User: The target is a DUF1573 domain-containing protein from Mucilaginibacter: MKRNIFRFLTLIVVVLCGCSNKPEEPVINFKSSVIDLGRIDFNAKPVTATFGFTNGGQKELKLISVAADCTCTIPSYTAKPIAYHEQGVIKVVFDPKAANTIGAMERSVVVRTNTKPQLHTLIVKMVVCK

The starting design is this minibinder: RRFYRRFLREQREFHRFFERLRRFVIAGKHFKDNPEDEEDFEELFEVAEEYNKALRRGRLRRARRLFRRFKRLFERIERRRRRR

The two are predicted to dock like this:
């Protein structure tokens, strides 16, 4: 009885290890969810933060919507579905004149995807100087 | 003048709401604990994206309608949270 149970456990472990190598559902993997732009002159031209990501799942990854917390922060993103292992980007353009504020601040972007969870937060940090 | 003051006030209010929502998203529990909120959050961020676009395109009447819808959705979520 003891040997039969041990063999069943061994078979189960082998089967499970072989079956779980690739997630079927789409998975978004950000390289970083926070980018610090450092010091930005108030009169500087707009500055871009680029958030790279990959799809870690077998089904296509789709970006459904991207919303920003102010008009000073303009997101753009890869519109095409992203296949397994392929890369996409979300670019966030920060305009210090449109922000019209001096000092340290954060701007946030919320990304909705066809993944679970659907919502993901990206943060851009900066210090706007006169 | 009147357009700019109301416009600026609405953008500040939108920013505050957006920051509170971001904290909910980071917390990671809202949808599991409150399934009614999942549908409202999905619509809310779609409306937020359309609000961003309307402002960039100078569509001020549309932007105002979208802001009012955004605010109603946010307040509905907040009322459900207080009942808990």
């Amino acid at each position: 009885m003891k040997r039969n149970i041990f063999r069943f456990l061994t078979l189960i472990v082998v089967v499970l290890c072989g079956c779980s190598n690739k997630p079927e559902e789409p998975v978004i993997n950000f390289k970083s969810s926070v980018i610090d732009l450092g010091r930005i002159d108030f009169n500087a031209k707009p500055v871009t933060a680029t958030f790279g990501f990959t799809n870690g799942g077998q089904k296509e990854l789709k970006l459904i919507s991207v919303a920003a917390d102010c008009t000073c922060t303009i997101p753009s993103y890869t519109a095409k579905p992203i296949a397994y292992h392929e890369q996409g980007v979300i670019k966030v353009v920060f305009d210090p004149k449109a922000a019209n504020t001096i000092g340290a601040m954060e701007r946030s972007v919320v990304v909705r995807t066809n993944t679970k969870p659907q919502l993901h937060t990206l943060i851009v940090k900066m210090v706007v100087c006169k | 003048r009147r357009f700019y003051r109301r416009f600026l006030r609405e953008q500040r209010e939108f920013h505050r709401f957006f920051e509170r929502l971001r904290r909910f998203v980071i917390a990671g529990k809202h949808f599991k604990d409150n399934p009614e909120d999942e549908e409202d959050f999905e619509e809310l961020f779609e409306v937020a994206e359309e609000y961003n676009k309307a402002l960039r395109r100078g569509r001020l009447r549309r932007a105002r309608r979208l802001f009012r819808r955004f605010k109603r959705l946010f307040e509905r979520i907040e009322r459900r949270r207080r009942r808990r």

Where do they meet?

Reply: Mainly helices 1 and 3 of the binder lie against the target's strands and loops, around A67 to T71 and residues such as S108, V110, R112, L119 and T121. All structures and binding effects here are model predictions, not experimental findings.

User: Each mutant is built on the incumbent, the best design so far, and compared with it. What does F14→L in helix 1 do?

Reply: It is predicted to be neutral, so the starting design stays. Leucine rests against target D69 as phenylalanine does, suggesting that this contact needs no aromatic ring.

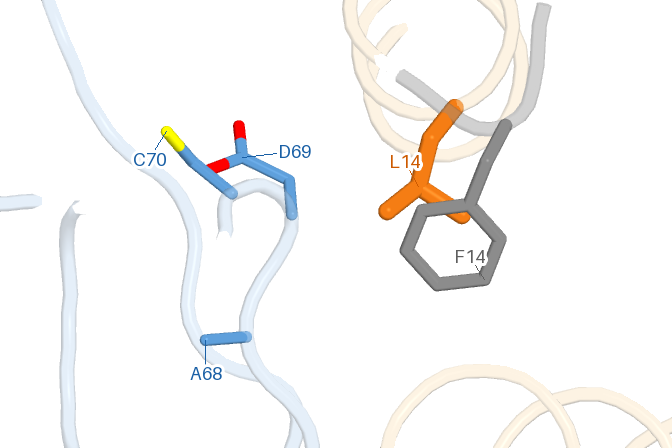
F14→L near target A68, D69 and C70, with the old side chain gray, the new one orange and target residues blue. Each close-up shows one of several predicted models, with close polar atoms joined by dashes; some don't hold up in repeat predictions, and the text doesn't count them.

User: And F45→W in helix 3?

Reply: Predicted binding is sharply reduced. Binder F45 lies against target V110 and L119, a hydrophobic patch, whereas the mutant has no reliable placement. The larger indole may fit poorly there.

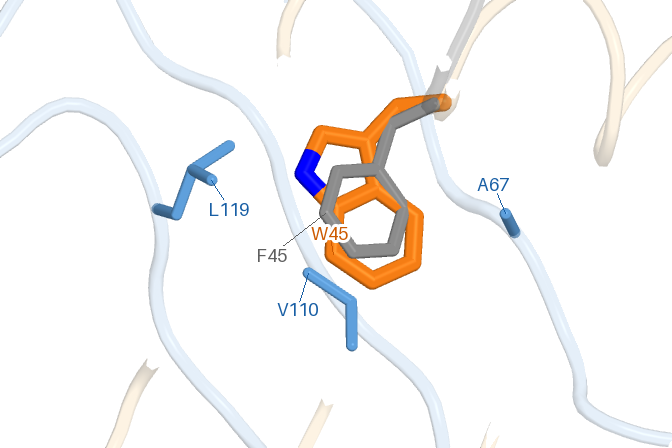
F45→W with target A67, V110 and L119.

User: What about N52→F, also in helix 3?

Reply: That is predicted to be severely damaging. Binder N52 touches target A68 and hydrogen-bonds to its backbone. Phenylalanine cannot make that bond and adds a bulky ring, though with no trustworthy pose the cause is uncertain.

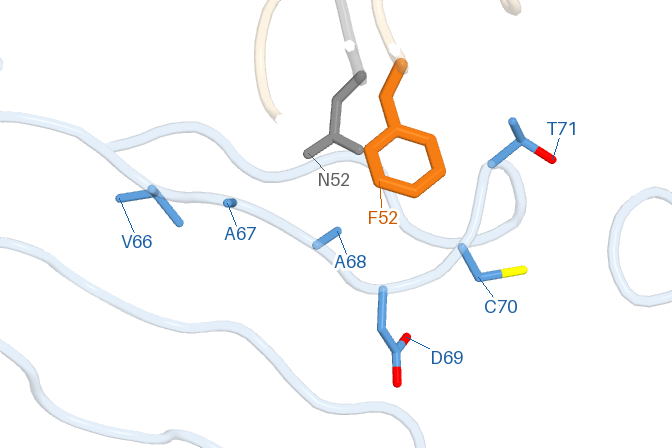
N52→F beside target V66 to T71.

User: And N52→E?

Reply: This mutant underperforms badly in silico, again without a dependable pose. Glutamate replaces the neutral amide with a longer, charged group, which plausibly sits poorly against the target backbone around A68.

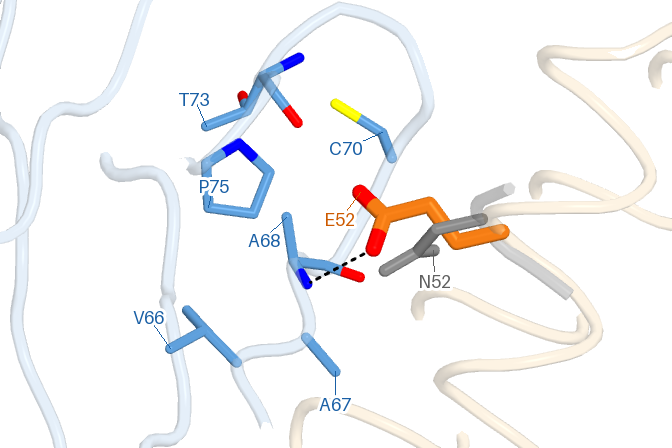
N52→E near target A68, C70 and T73.

User: How does F18→Y in helix 1 fare?

Reply: It is predicted to be strongly deleterious. Binder F18 nestles among target A67, A68, D69, S108 and V110, while the mutant cannot be placed with confidence. So enclosed a spot may offer the added hydroxyl neither room nor a partner.

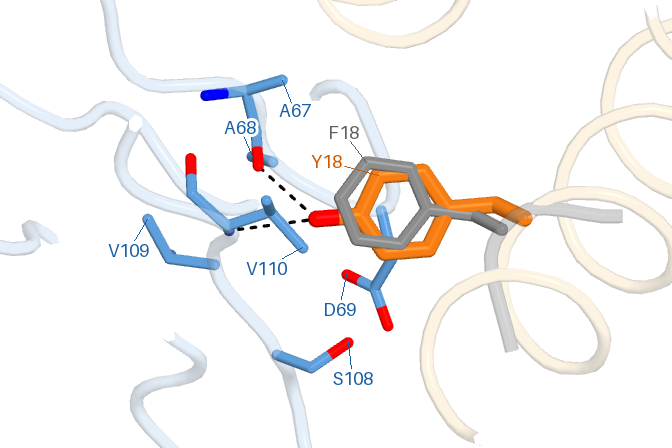
F18→Y among target A67, A68, D69, S108 and V110.

User: What happens with E19→Q and N52→I together?

Reply: Predicted binding is improved, and this mutant becomes the incumbent. Binder E19, in helix 1, hydrogen-bonds to target S108 but sits close to the like charge of target D69. Glutamine removes that charge and here only grazes target E106. Binder I52 trades the backbone bond to target A68 for contact with target C70 and T71.

Binder R22 also gains a salt bridge to target E106, and binder V25 and I26 reach target H120 and T121, while binder Q11 loses its bond to target T71. Less repulsion and better nonpolar packing could both help, but neither change can be credited alone.

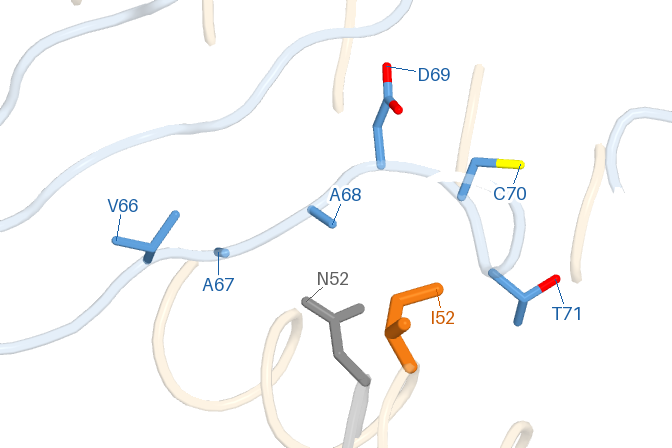
N52→I beside target A68, C70 and T71.

User: Now E46→Y in helix 3?

Reply: The change is predicted to be deleterious. Binder E46 forms a salt bridge with target R112, whereas tyrosine finds no lasting contact. Losing the charge pair is the likely cost.

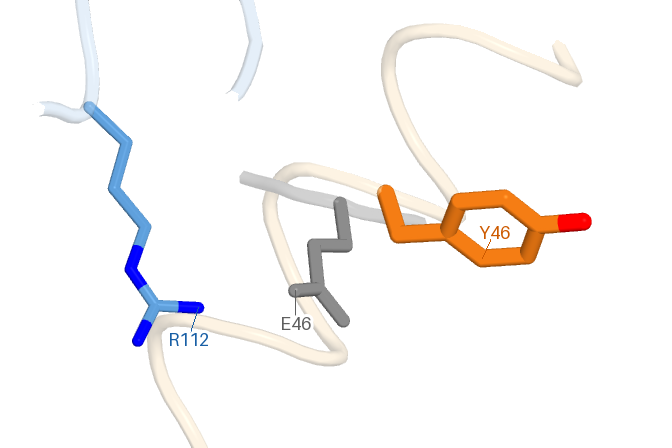
E46→Y with target R112.

User: And R22→A in helix 1?

Reply: It outperforms the incumbent in silico and replaces it. Alanine gives up the salt bridge to target E106 but keeps the backbone hydrogen bond to target T121. Binder H15 gains hydrogen bonds to target D69 and R107, and binder F18 gains contact with target S108. A small side chain may let helix 1 settle more snugly, outweighing the lost bridge.

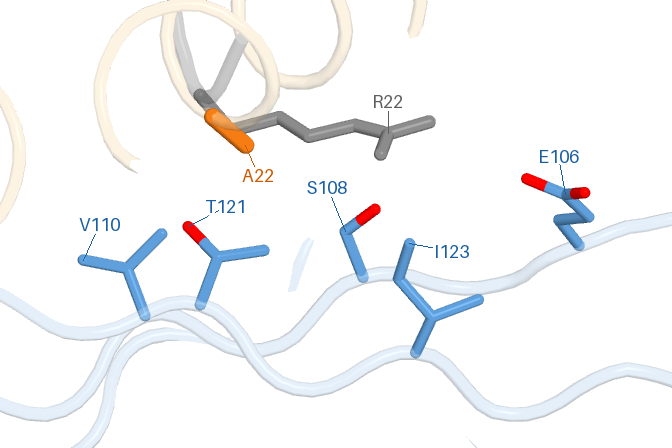
R22→A near target E106, S108 and T121.

User: What does E42→I in helix 3 do?

Reply: Predicted binding is about unchanged, so it is not kept. Binder E42 touches target R112 and L119, with a salt bridge to R112 and a hydrogen bond to target Q118. Isoleucine instead leans on target Q118 and L119, and binder E38 gains a bond to the backbone of target L119. The new contacts seem to offset the lost ones.

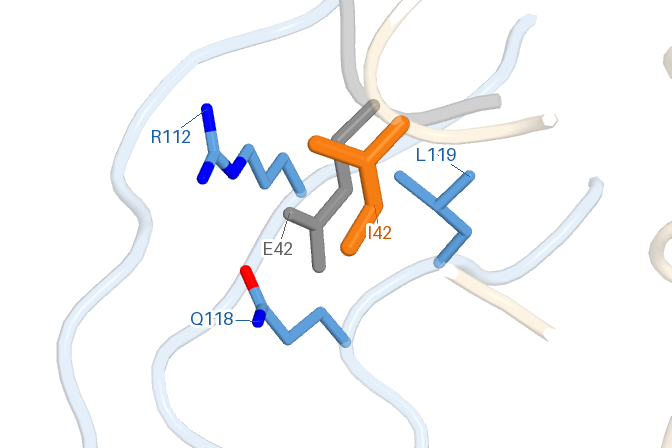
E42→I with target R112, Q118 and L119.

User: How about E38→R, earlier in that helix?

Reply: It is predicted to be tolerated, with no gain, and the incumbent stands. Binder E38 only brushes target P117 and Q118, and arginine makes no stable contact, so the charge reversal appears to matter little.

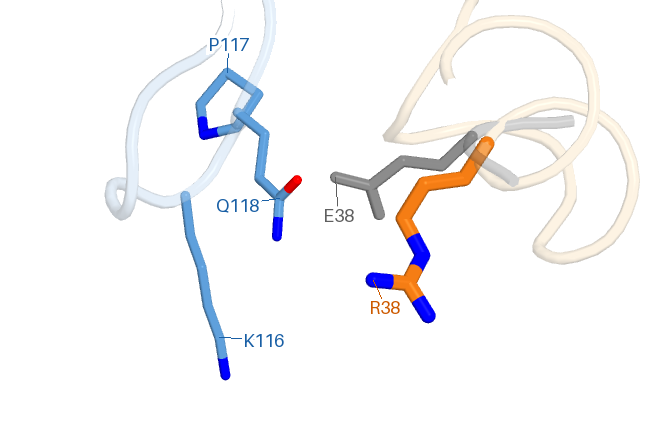
E38→R near target K116, P117 and Q118.

User: And A22→L?

Reply: Predicted binding is greatly reduced. Leucine only skims target S108, V110 and T121. The backbone bond to target T121 goes, as do binder H15's bonds to target D69 and R107. A branched side chain may prop the helix away, whereas the original arginine, though long, can flex toward target E106.

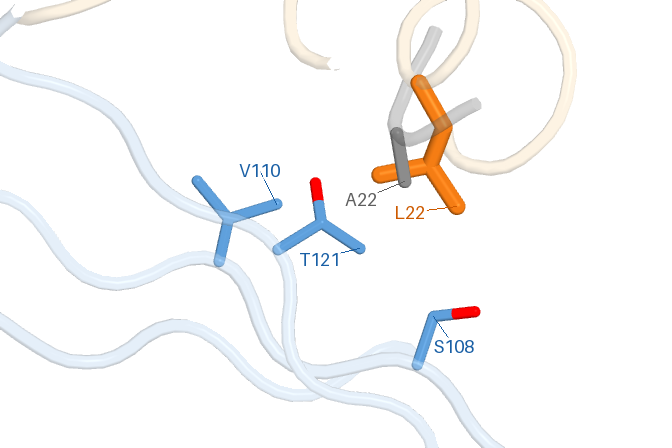
A22→L with target S108, V110 and T121.

User: What about G28→F in a loop, with F41→L in helix 3?

Reply: The pair is predicted to be neutral and is not carried forward. Binder F28 reaches target P117, where glycine has no regular contact, and binder L41 grazes target L119 as phenylalanine does. Binder K29 gains a hydrogen bond to target H120, but binder E42 loses its salt bridge to target R112. Gains and losses may cancel.

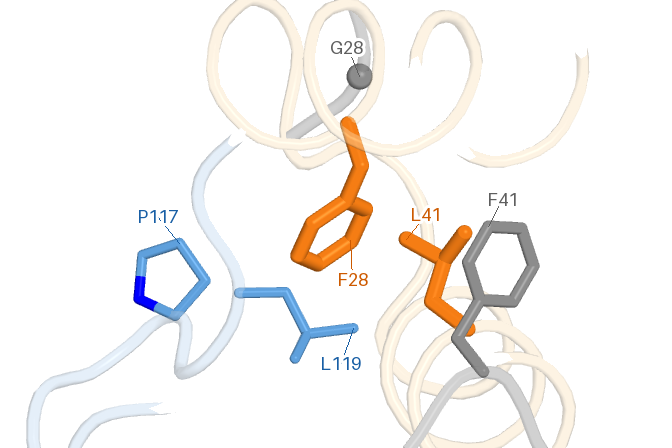
G28→F and F41→L with target P117 and L119.

User: And R1→S at the N-terminus?

Reply: Predicted binding is essentially unchanged, and the incumbent stays. Neither side chain engages the target in any sustained way.

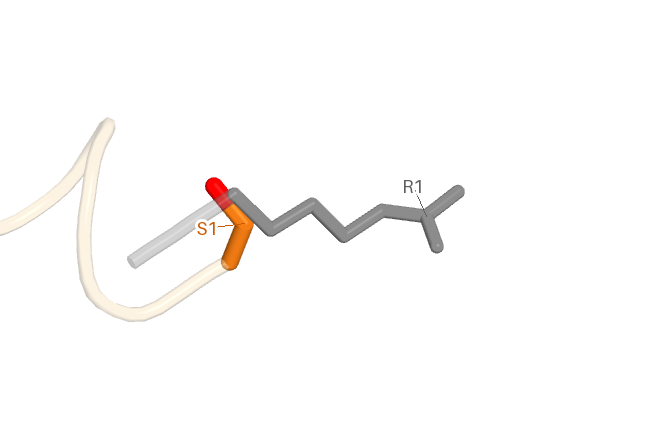
R1→S, with no target residue close enough to draw.

User: What does E38→D do?

Reply: It is predicted to be highly damaging. Aspartate loses glutamate's faint touch on target P117 and Q118, and binder E42 loses contact with target L119. That hardly explains so large a drop, since arginine also lacks contact here. Aspartate's weak helix propensity is one possibility.

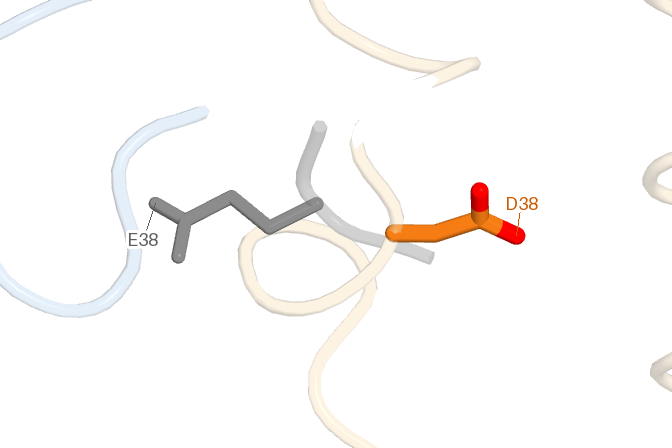
E38→D, with the old binder laid onto the new pose and no target residue close enough to draw.

User: How does F45→W fare on the current incumbent?

Reply: It underperforms in silico. This time tryptophan has a pose, touching target V110 and L119 as phenylalanine does. Binder F31 gains contact with target L119 while binder E42 loses it, hinting that the larger ring disturbs its neighbours' fit.

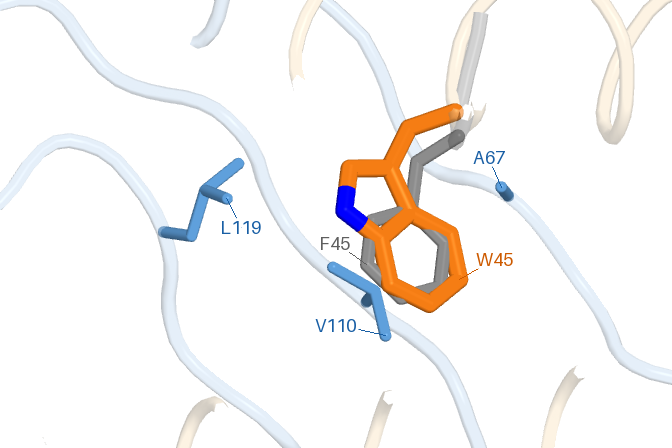
F45→W on the incumbent, with target A67, V110 and L119.

User: And F7→V in helix 1, together with E42→I?

Reply: The combination is predicted to be neutral and is not kept. Binder position 7 stays clear of the target with either residue. Binder I42 again exchanges the salt bridge to target R112 for packing against target Q118 and L119, so valine appears to add little.

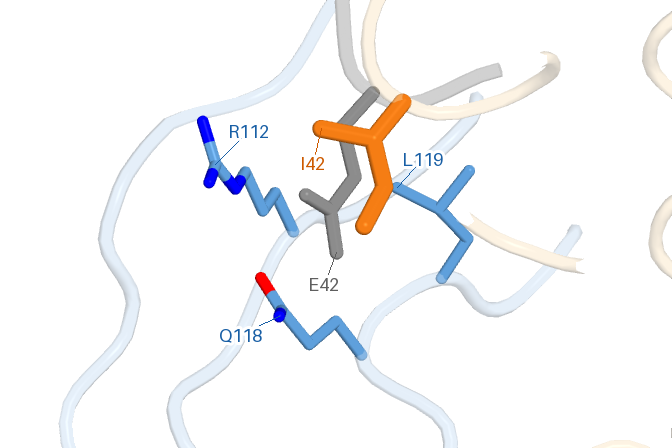
E42→I in the double mutant, with target R112, Q118 and L119.

User: Which design is best overall?

Reply: The one carrying E19→Q, R22→A and N52→I, which far outperforms the start in silico: RRFYRRFLREQREFHRFFQRLARFVIAGKHFKDNPEDEEDFEELFEVAEEYIKALRRGRLRRARRLFRRFKRLFERIERRRRRR

Its predicted interface is confident. In this complex, binder Q19 hydrogen-bonds to target D69, S108 and the backbone of E106, and binder R23 forms a salt bridge with target E106.

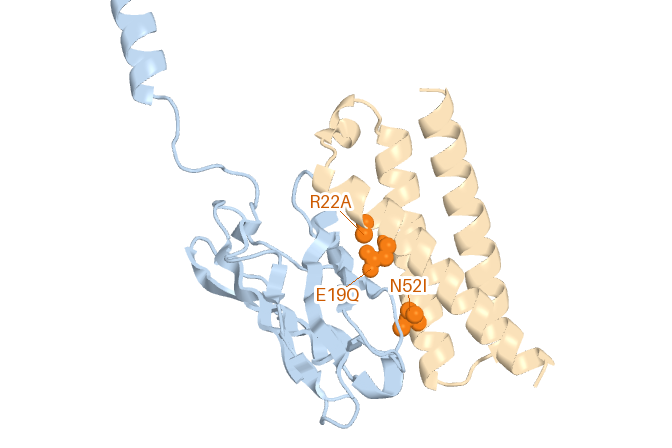
The final complex, with the target pale blue, the binder pale orange and side chains that differ from the start as orange spheres.

User: So what does this target want from a binder?

Reply: The predictions favor phenylalanine at binder position 18, between target A67 to D69 and S108 and V110, and at position 45, against target V110 and L119. They favor alanine at 22, facing target T121, with H15 hydrogen-bonding to target D69 and R107. Neutral glutamine at 19 and isoleucine at 52, against target C70 and T71, are predicted to be advantageous as a pair. Glutamate at 46 is preferred to tyrosine near target R112, while 42 accepts glutamate or isoleucine.

The predictions argue against tyrosine at binder position 18, leucine at 22, aspartate at 38, tryptophan at 45, and phenylalanine or glutamate at 52.